A nanobody against a Synechococcales cAMP phosphodiesterase, substitution by substitution

The starting design was a 118-residue nanobody modelled against a mostly helical face of a cAMP phosphodiesterase from Synechococcales. All structures and outcomes here were computed, and none was checked by experiment.

Target sequence: MRWFGWVVAAPMALGLSSAVQAQQAQKEPATDQQLFLYQGMGANVTCNLVLQGVPFTKAFPAAVNMVSGAIAFGHDSTIIQSGKPVKLDPQQLQNGAAIGIAGSVSNSCGKEFKGADKTEIDKLTAQIKQSIQAAPKP

Starting nanobody: QVQLVESGGGLVQPGGSLRLSCVDSRSNLHLYLKNWYRQAPGKERELVAALFQDGGKDYADSVKGRFTISRDNAKNTVYLQMRDLKPEDTAVYYCNLMDAFLLESGPWGQGTQVTVSS

In silico complex, binder last:
Amino acid sequence: MRWFGWVVAAPMALGLSSAVQAQQAQKEPATDQQLFLYQGMGANVTCNLVLQGVPFTKAFPAAVNMVSGAIAFGHDSTIIQSGKPVKLDPQQLQNGAAIGIAGSVSNSCGKEFKGADKTEIDKLTAQIKQSIQAAPKP
Amino acid sequence: QVQLVESGGGLVQPGGSLRLSCVDSRSNLHLYLKNWYRQAPGKERELVAALFQDGGKDYADSVKGRFTISRDNAKNTVYLQMRDLKPEDTAVYYCNLMDAFLLESGPWGQGTQVTVSS
């Protein structure tokens, strides 16, 4: 009897573990359907909170952070654009989530907003309009 | 190959109506800002109407009350309904889809000519 320690099949176990860990760490880009779902969830949460008395200025940023976080955490901040994965920075995530939620809210429950909530959604959509007009023209 | 195809332009008298269409081979218009622009000869291209991903609409002051933007997601089509057309509406009209995360315009189509002659 003698020697058994160093022959441990560590290389085979490490190889399999590395491949599985790499696959599990590699997150898929967000699909169009997932992005649409996240946007709808953000708008729904915003609407329900405001209708229950939470100010739009509190509900909307929370929903934006929720959608941004879903993309960042679930998809490594990556979306598909023109068939290619594109990794977004934090500001791009916030902007896209905000624009999507604001558009959906303004076309739905936002029509019923009053007082400060109406003022804030109107201000937000005006700011978004300015960003669209300021984007590089063809 | 991805293409925007605008259509529905033509020659019309002042006060007339036209409906422009824009078909994009990409699916899921819900994810894009949908914009109509126009460019008259010798002038810069200007934003005429915008449709947010799933909601709000906005218009240039010069066309408010006369133009309406809309979409049909099942057909991947964006529309611009133009009413009470005026000679100053004469231009090539372009639709363009903009990704809200990147705020970058996608590829441009050839446009569709609208001519309002008096």
């Amino acid at each position: 009897m003698r020697w058994f320690g160093w022959v441990v099949a560590a290389p085979m176990a490490l190889g399999l573990s590395s491949a599985v860990q790499a696959q599990q760490a590699q997150k898929e880009p967000a699909t169009d359907q997932q992005l649409f779902l996240y946007q709808g969830m953000g708008a729904n949460v915003t609407c329900n909170l405001v209708l229950q008395g939470v100010p739009f200025t509190k509900a909307f940023p929370a929903a934006v952070n929720m959608v941004s976080g879903a993309i960042a955490f679930g998809h490594d901040s990556t979306i598909i654009q023109s068939g290619k994965p594109v990794k977004l920075d934090p500001q791009q995530l916030q902007n896209g989530a905000a624009i999507g939620i604001a558009g959906s809210v303004s076309n739905s429950c936002g029509k019923e907003f009053k007082g400060a909530d109406k003022t804030e959604i109107d201000k937000l959509t005006a700011q978004i309009k300015q960003s669209i007009q300021a984007a590089p023209k063809p | 190959q991805v293409q925007l195809v605008e259509s529905g332009g033509g020659l019309v008298q002042p006060g007339g109506s036209l409906r422009l269409s824009c078909v994009d081979s990409r699916s899921n218009l819900h994810l894009y800002l949908k914009n109509w622009y126009r460019q008259a000869p010798g002038k810069e291209r200007e934003l005429v109407a915008a449709l947010f991903q799933d909601g709000g609409k906005d218009y240039a002051d010069s066309v408010k009350g006369r133009f309406t933007i809309s979409r049909d997601n099942a057909k991947n089509t964006v529309y611009l309904q133009m009413r009470d057309l005026k000679p100053e509406d004469t231009a090539v009209y372009y639709c363009n889809l903009m990704d809200a995360f990147l705020l970058e315009s996608g590829p441009w189509g050839q446009g569709t000519q609208v001519t309002v002659s008096s």

Numbering is sequential along each chain rather than by an antibody scheme. In the binder's CDR3, F101 sat in a largely hydrophobic pocket, with L102 against target Q81, V86 and L88, and A100 and L103 against target I99. CDR1 rested on target D32, L35 and F36. CDR2 and nearby framework reached target G103, N107 and the helix bearing I128, K129 and I132. Substitutions below are always in the binder.

The first candidate was F101L. The phenylalanine had touched target L35, I71, I79, L88, L93 and G96. Predicted binding was greatly reduced, and no reliable binding mode emerged. Leucine is hydrophobic too, so the pocket probably needed the size or flatness of a ring.

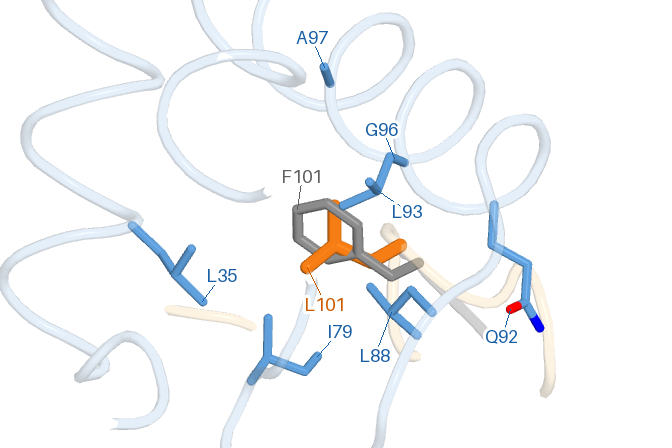
F101L beside target L35, I79, L88 and L93, with the old side chain gray, the new one orange and target residues blue. The close-ups each come from a single predicted structure, whose polar contacts are dashed; the text follows the consensus of the predictions, so the two can differ.

The next candidate combined F101L with L103I, changing both the pocket residue and a leucine that lay on target I99. It ranked far lower than the start and could not be placed with confidence. F101L had done that alone, so little could be learned about L103I.

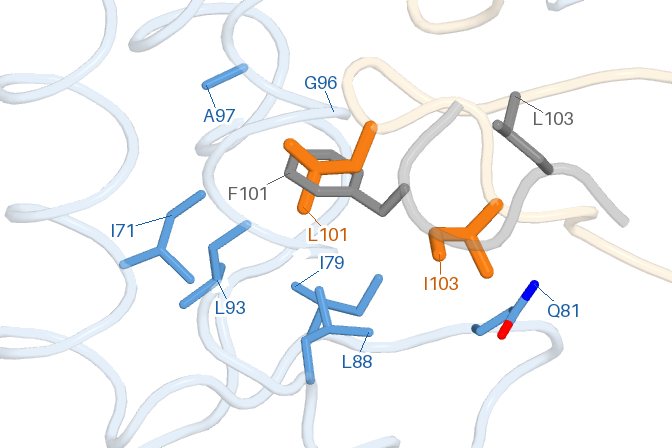
F101L and L103I with target I71, I79, Q81, L88 and L93.

L33K came with L102H. Binder L33 had touched target I99 and I132, and L102 had covered target Q81, V86 and L88. The modelled interface deteriorated severely, leaving no trustworthy pose. A charge between two isoleucines and a polar ring on a greasy patch could each be costly, but their effects were not separated.

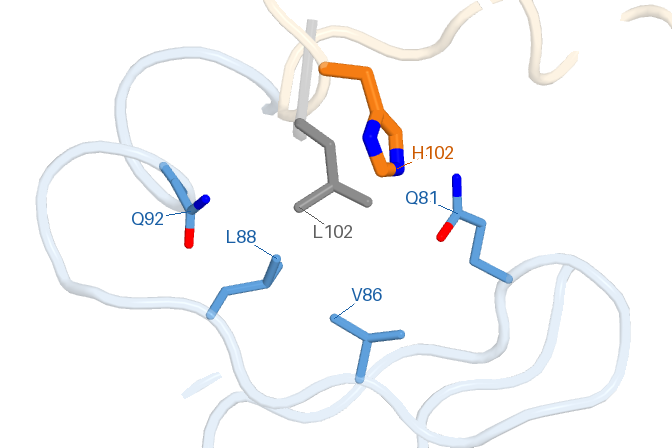
L102H, laid onto the earlier design's pose, with target Q81, V86, L88 and Q92.

Another candidate paired R26N, at an arginine that only grazed target S82, with F101M in the pocket. It was predicted to bind far worse, again without a dependable pose. Methionine is flexible and has no ring, which made it the likelier cause, though it was not tested alone.

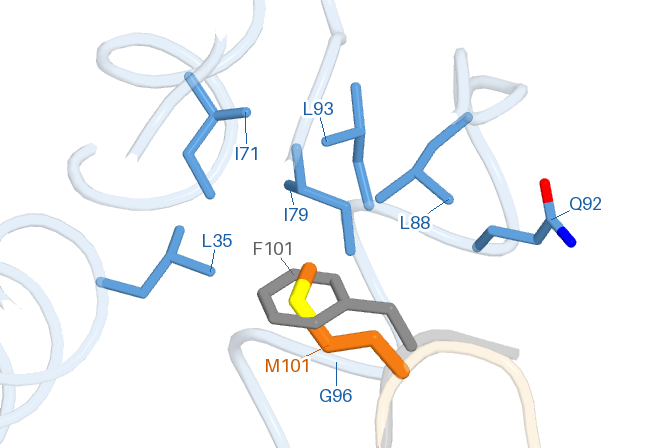
F101M with target L35, I71, I79, L88 and L93.

F101Y added a hydroxyl to the ring lying among target L35, I71, I79, L88, L93 and G96. Predicted binding was improved, and this became the running best. Tyrosine kept those contacts and also reached target A97. The nanobody shifted, bringing binder N28 onto target F36 and binder Y32 into a hydrogen bond with target D32, while contacts such as binder L33 with target I99 were lost. The gain may have come from fuller packing, the new seating or both.

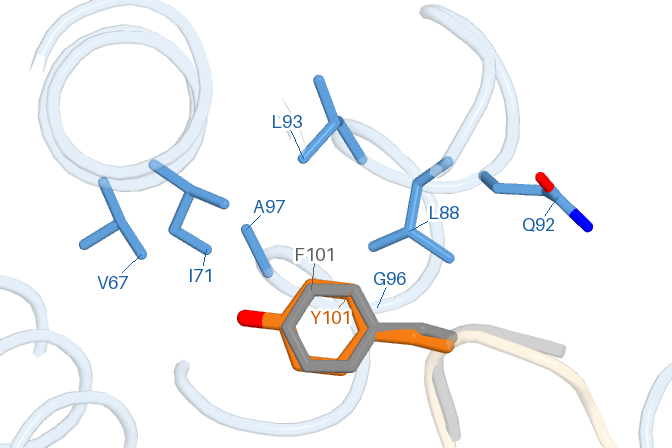
F101Y with target V67, I71, L88, L93, G96 and A97.

Y32N shortened the binder side chain that now leaned on target D32 and hydrogen-bonded to it. The substitution was predicted to be damaging. Asparagine made no lasting contact with the target, probably for lack of reach, and binder S105 also lost target P138.

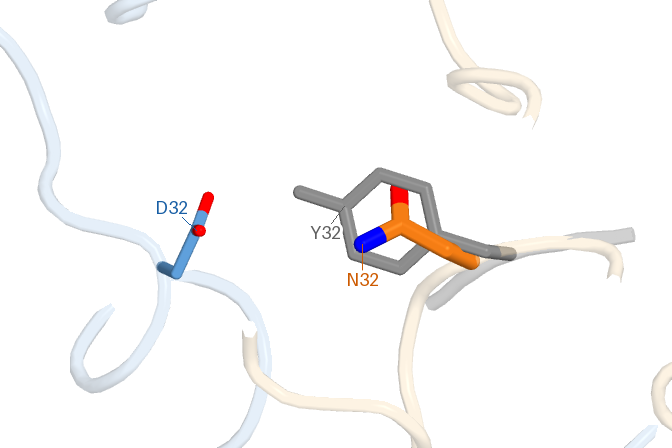
Binder Y32N with target D32.

F52I was tried with G106N. Binder F52 had rested on target K129, I132 and Q133, while G106 only brushed target S82. Predicted binding was essentially unchanged, and the F101Y design stayed the running best. I52 lay against target T125 and I128, and N106 skimmed target P138. Binder Y32 lost target D32, but binder H30 gained a backbone hydrogen bond to target Q39 and binder L33 regained target I99, so gains and losses may have cancelled.

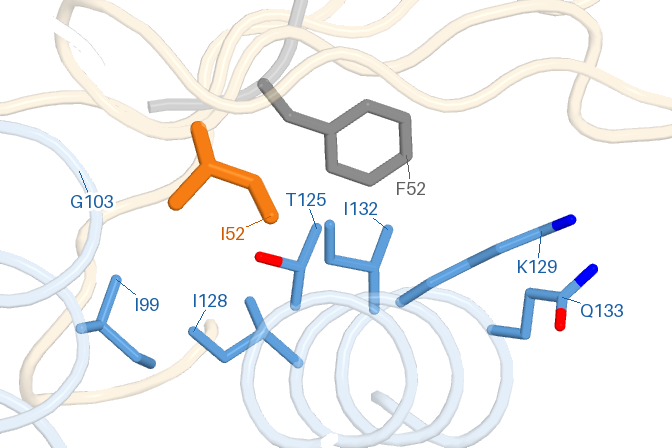
F52I with target T125, I128, K129, I132 and Q133.

L31S and M98F came together. Binder L31 had lain on target D32, L35 and F36, and M98 had made glancing contact with target I132 and P136. The modelled interface improved, and both were carried forward. S31 made a backbone hydrogen bond to target D32, and F98 settled on target S131, I132 and A135. The pose moved, so that binder H30 also bonded to target D32 and binder Y32 switched to target Q81. A small polar residue plausibly suited the aspartate, and a ring the nonpolar helix face, but neither substitution could be credited alone.

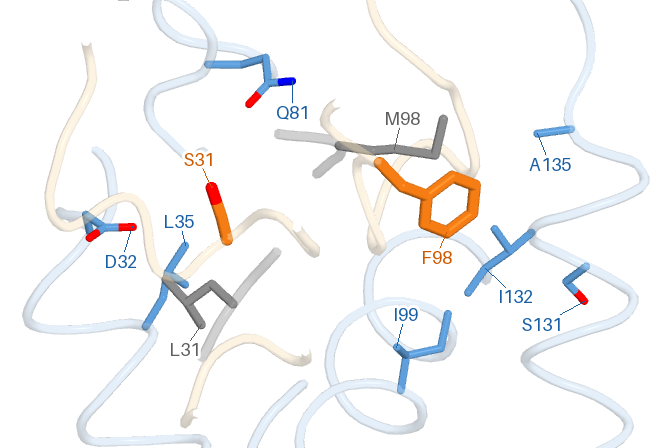
L31S and M98F with target D32, L35, S131, I132 and A135.

The next pair was D54N and A100P. Binder D54 had touched target F36 and hydrogen-bonded to target S104, while A100 lay on target I99 and shared a backbone hydrogen bond with target G96. The pair was predicted to be tolerated, without displacing the running best. N54 kept the old contacts and added a hydrogen bond to target Q39, and P100 preserved alanine's interactions. Neither the charge at 54 nor alanine at 100 appeared essential.

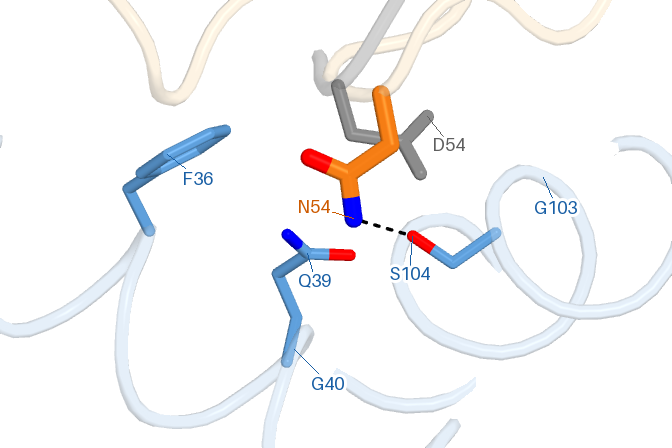
D54N with target F36, Q39, G103 and S104.

N28Y, at a residue on the fringe of target D32, was combined with Y101I, at the tyrosine held by target L35, I71, I79, L88, L93 and G96. This candidate ranked far lower, with no convincing pose. The result fitted a need for a ring at 101, although N28Y may have contributed.

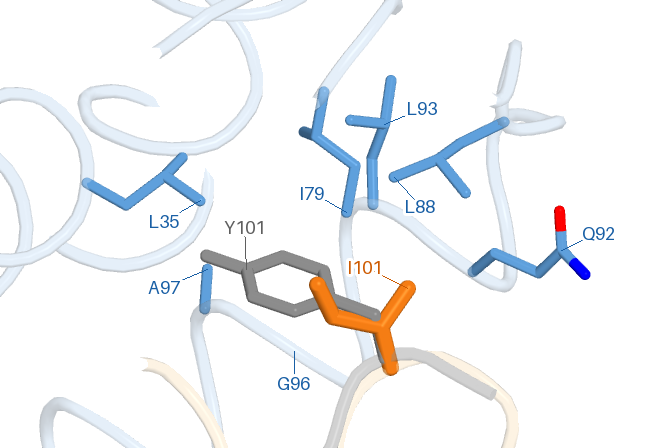
Y101I with target L35, I79, L88, L93 and G96.

Q53P and D58I both changed CDR2. Binder Q53 had been only loosely in touch with target F36, Q39, I99 and G100, whereas D58 formed a salt bridge with target K129. The candidate was predicted to bind better and became the running best. P53 rested on target F36, and I58 spread across target T125, I128 and K129. Binder Y37 and R45 picked up target K137 and P138, respectively, and D54 gained a backbone hydrogen bond to target N107. Hydrophobic packing may have outweighed an exposed salt bridge, and proline may have steadied the loop, but their shares were unknown.

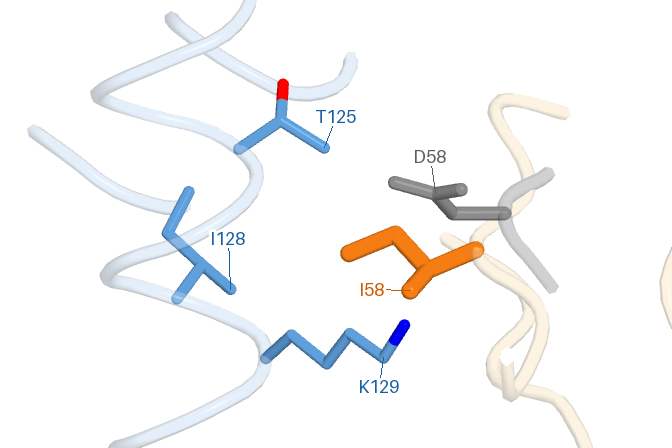
D58I with target T125, I128 and K129.

In the following candidate, N35R replaced a binder residue at the edge of target I132, and P53L replaced the proline on target F36. Predicted binding fell sharply. R35 found no steady partner, L53 moved to target G103 and S104, and the shifted pose lost binder H30's backbone bond to target D32 and binder Y32's packing on target Q81. Either larger side chain could have unseated the nanobody.

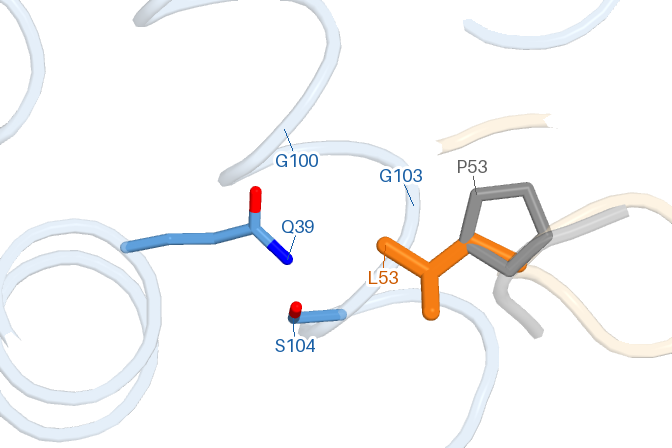
P53L, with the old binder laid onto the new pose, beside target Q39, G100, G103 and S104.

H30N was paired with F98M. Binder H30 had touched target D32 and F36, bonding to the aspartate through both backbone and side chain, and F98 had covered target I132 and A135. The candidate ranked about level and was not kept. N30 retained the backbone bond and F36, while M98 still reached I132. This suggested that the ring at 98 was dispensable, at least in this combination.

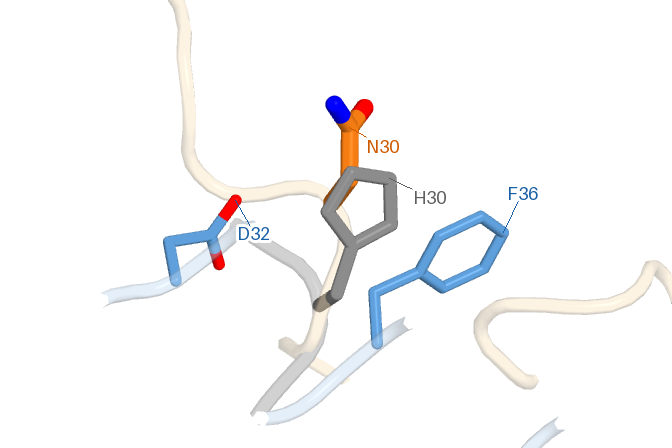
H30N with target D32 and F36.

N35L altered only the binder asparagine bordering target I132. The modelled interface deteriorated. Leucine did pack against I132, but binder Y37 traded its packing there for a hydrogen bond to that residue's backbone, and binder R45 lost its interactions with target Q133 and K137. As with arginine, a bulkier residue at 35 may have disturbed the neighbouring framework contacts.

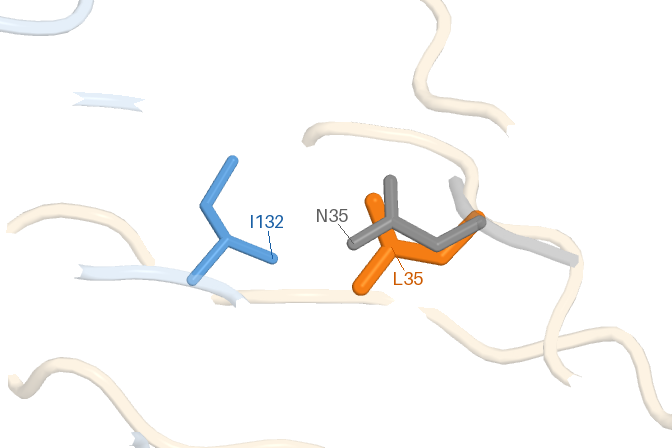
Binder N35L with target I132.

R26S changed an arginine that by now had no persistent target contact. Predicted binding was unchanged, and the running best stood. Serine made no steady contact either, as expected for a position outside the interface.

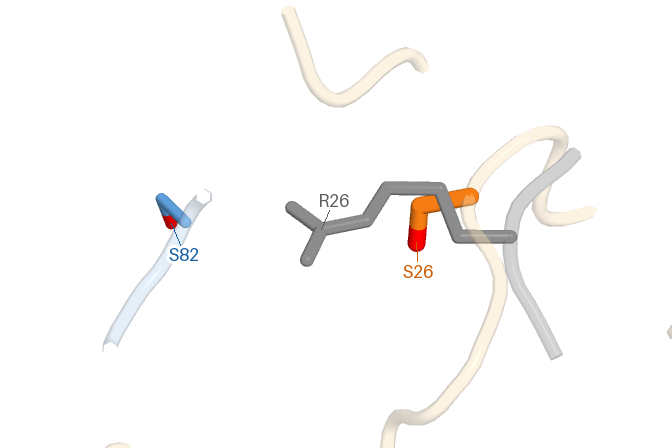
R26S with target S82.

R26Y, at that same unengaged position, came with A100H, at the alanine that touched target I99 and bonded to the backbone of target G96. The pair was predicted to be tolerated but was not carried forward. Y26 stayed free, while H100 lay on target G96 and I99 and hydrogen-bonded to the G96 backbone. Binder Y101 lost target L93 and Y37 lost target I132, perhaps offsetting any benefit.

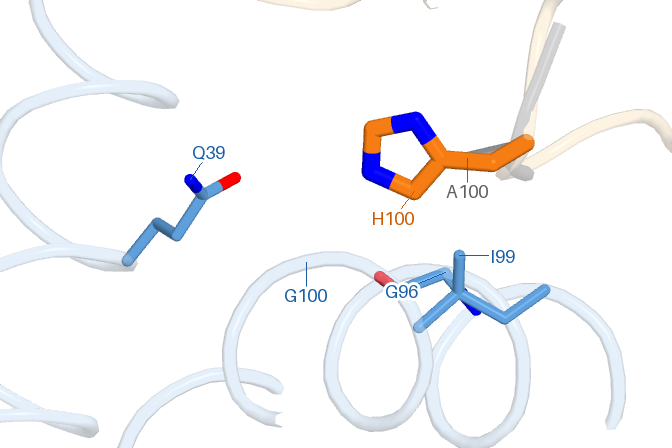
A100H with target Q39, G96, I99 and G100.

L29I changed a binder residue just grazing target D32, and Y101H changed the ring in the pocket around target L35, I71 and L93. This candidate ranked about the same as the running best and did not replace it. I29 remained marginal. H101 kept target I79, L88 and G96, lost L35, I71 and L93, and gained Q92 and a backbone hydrogen bond to N95. That a smaller, polar ring held up where aliphatic residues had not suggested that flat, aromatic shape mattered more than hydrophobicity alone.

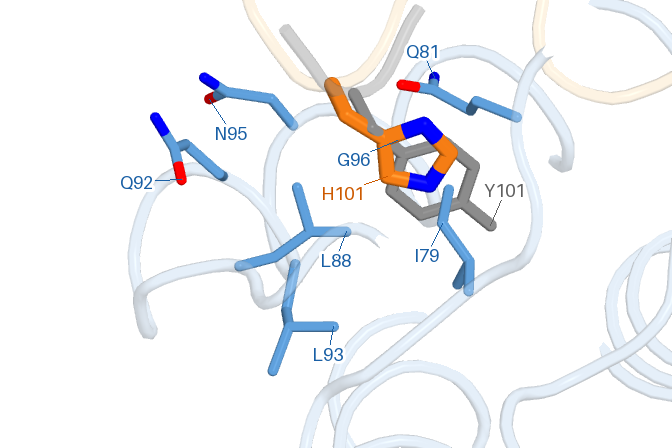
Y101H with target I79, L88, Q92, N95 and G96.

The best design overall carried L31S, Q53P, D58I, M98F and F101Y. It ranked far higher than the start, with a confidently predicted interface.

Final nanobody: QVQLVESGGGLVQPGGSLRLSCVDSRSNLHSYLKNWYRQAPGKERELVAALFPDGGKIYADSVKGRFTISRDNAKNTVYLQMRDLKPEDTAVYYCNLFDAYLLESGPWGQGTQVTVSS

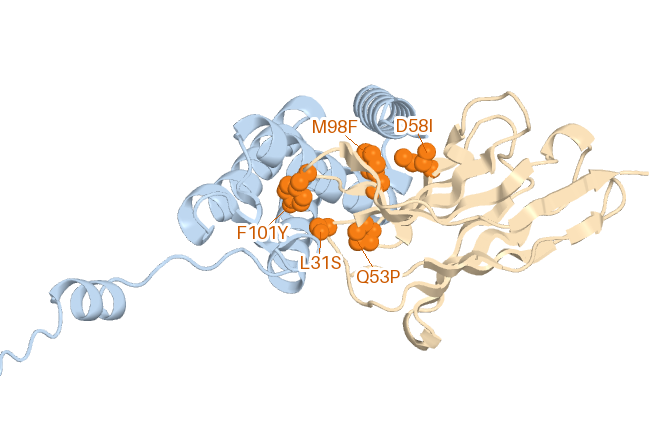
The final complex, with the target pale blue, the binder pale orange and side chains differing from the start as orange spheres.

For this target, the predictions favor above all an aromatic ring at binder 101, in the pocket of target L35, I71, I79, L88, L93 and G96. Tyrosine ranked above phenylalanine, and histidine was tolerated alongside L29I. They also favor polar CDR1 contacts, with binder H30 and S31 bonding to target D32 and a tyrosine at binder 32 reaching target Q81. The best model covered target T125, I128, I132 and A135 with hydrophobic side chains at binder 52, 58 and 98, and set proline 53 on target F36, though the substitutions at these positions were only tested in pairs. Framework Y37, R45, L47 and W108 held the target's C-terminal end, and binder D61 formed a salt bridge with target K129.

Binder positions 26 and 100 appeared permissive. The predictions argue against leucine, methionine or isoleucine at binder 101, asparagine at 32 and bulkier residues at 35, and, less specifically, against the pairs L33K with L102H and N35R with P53L.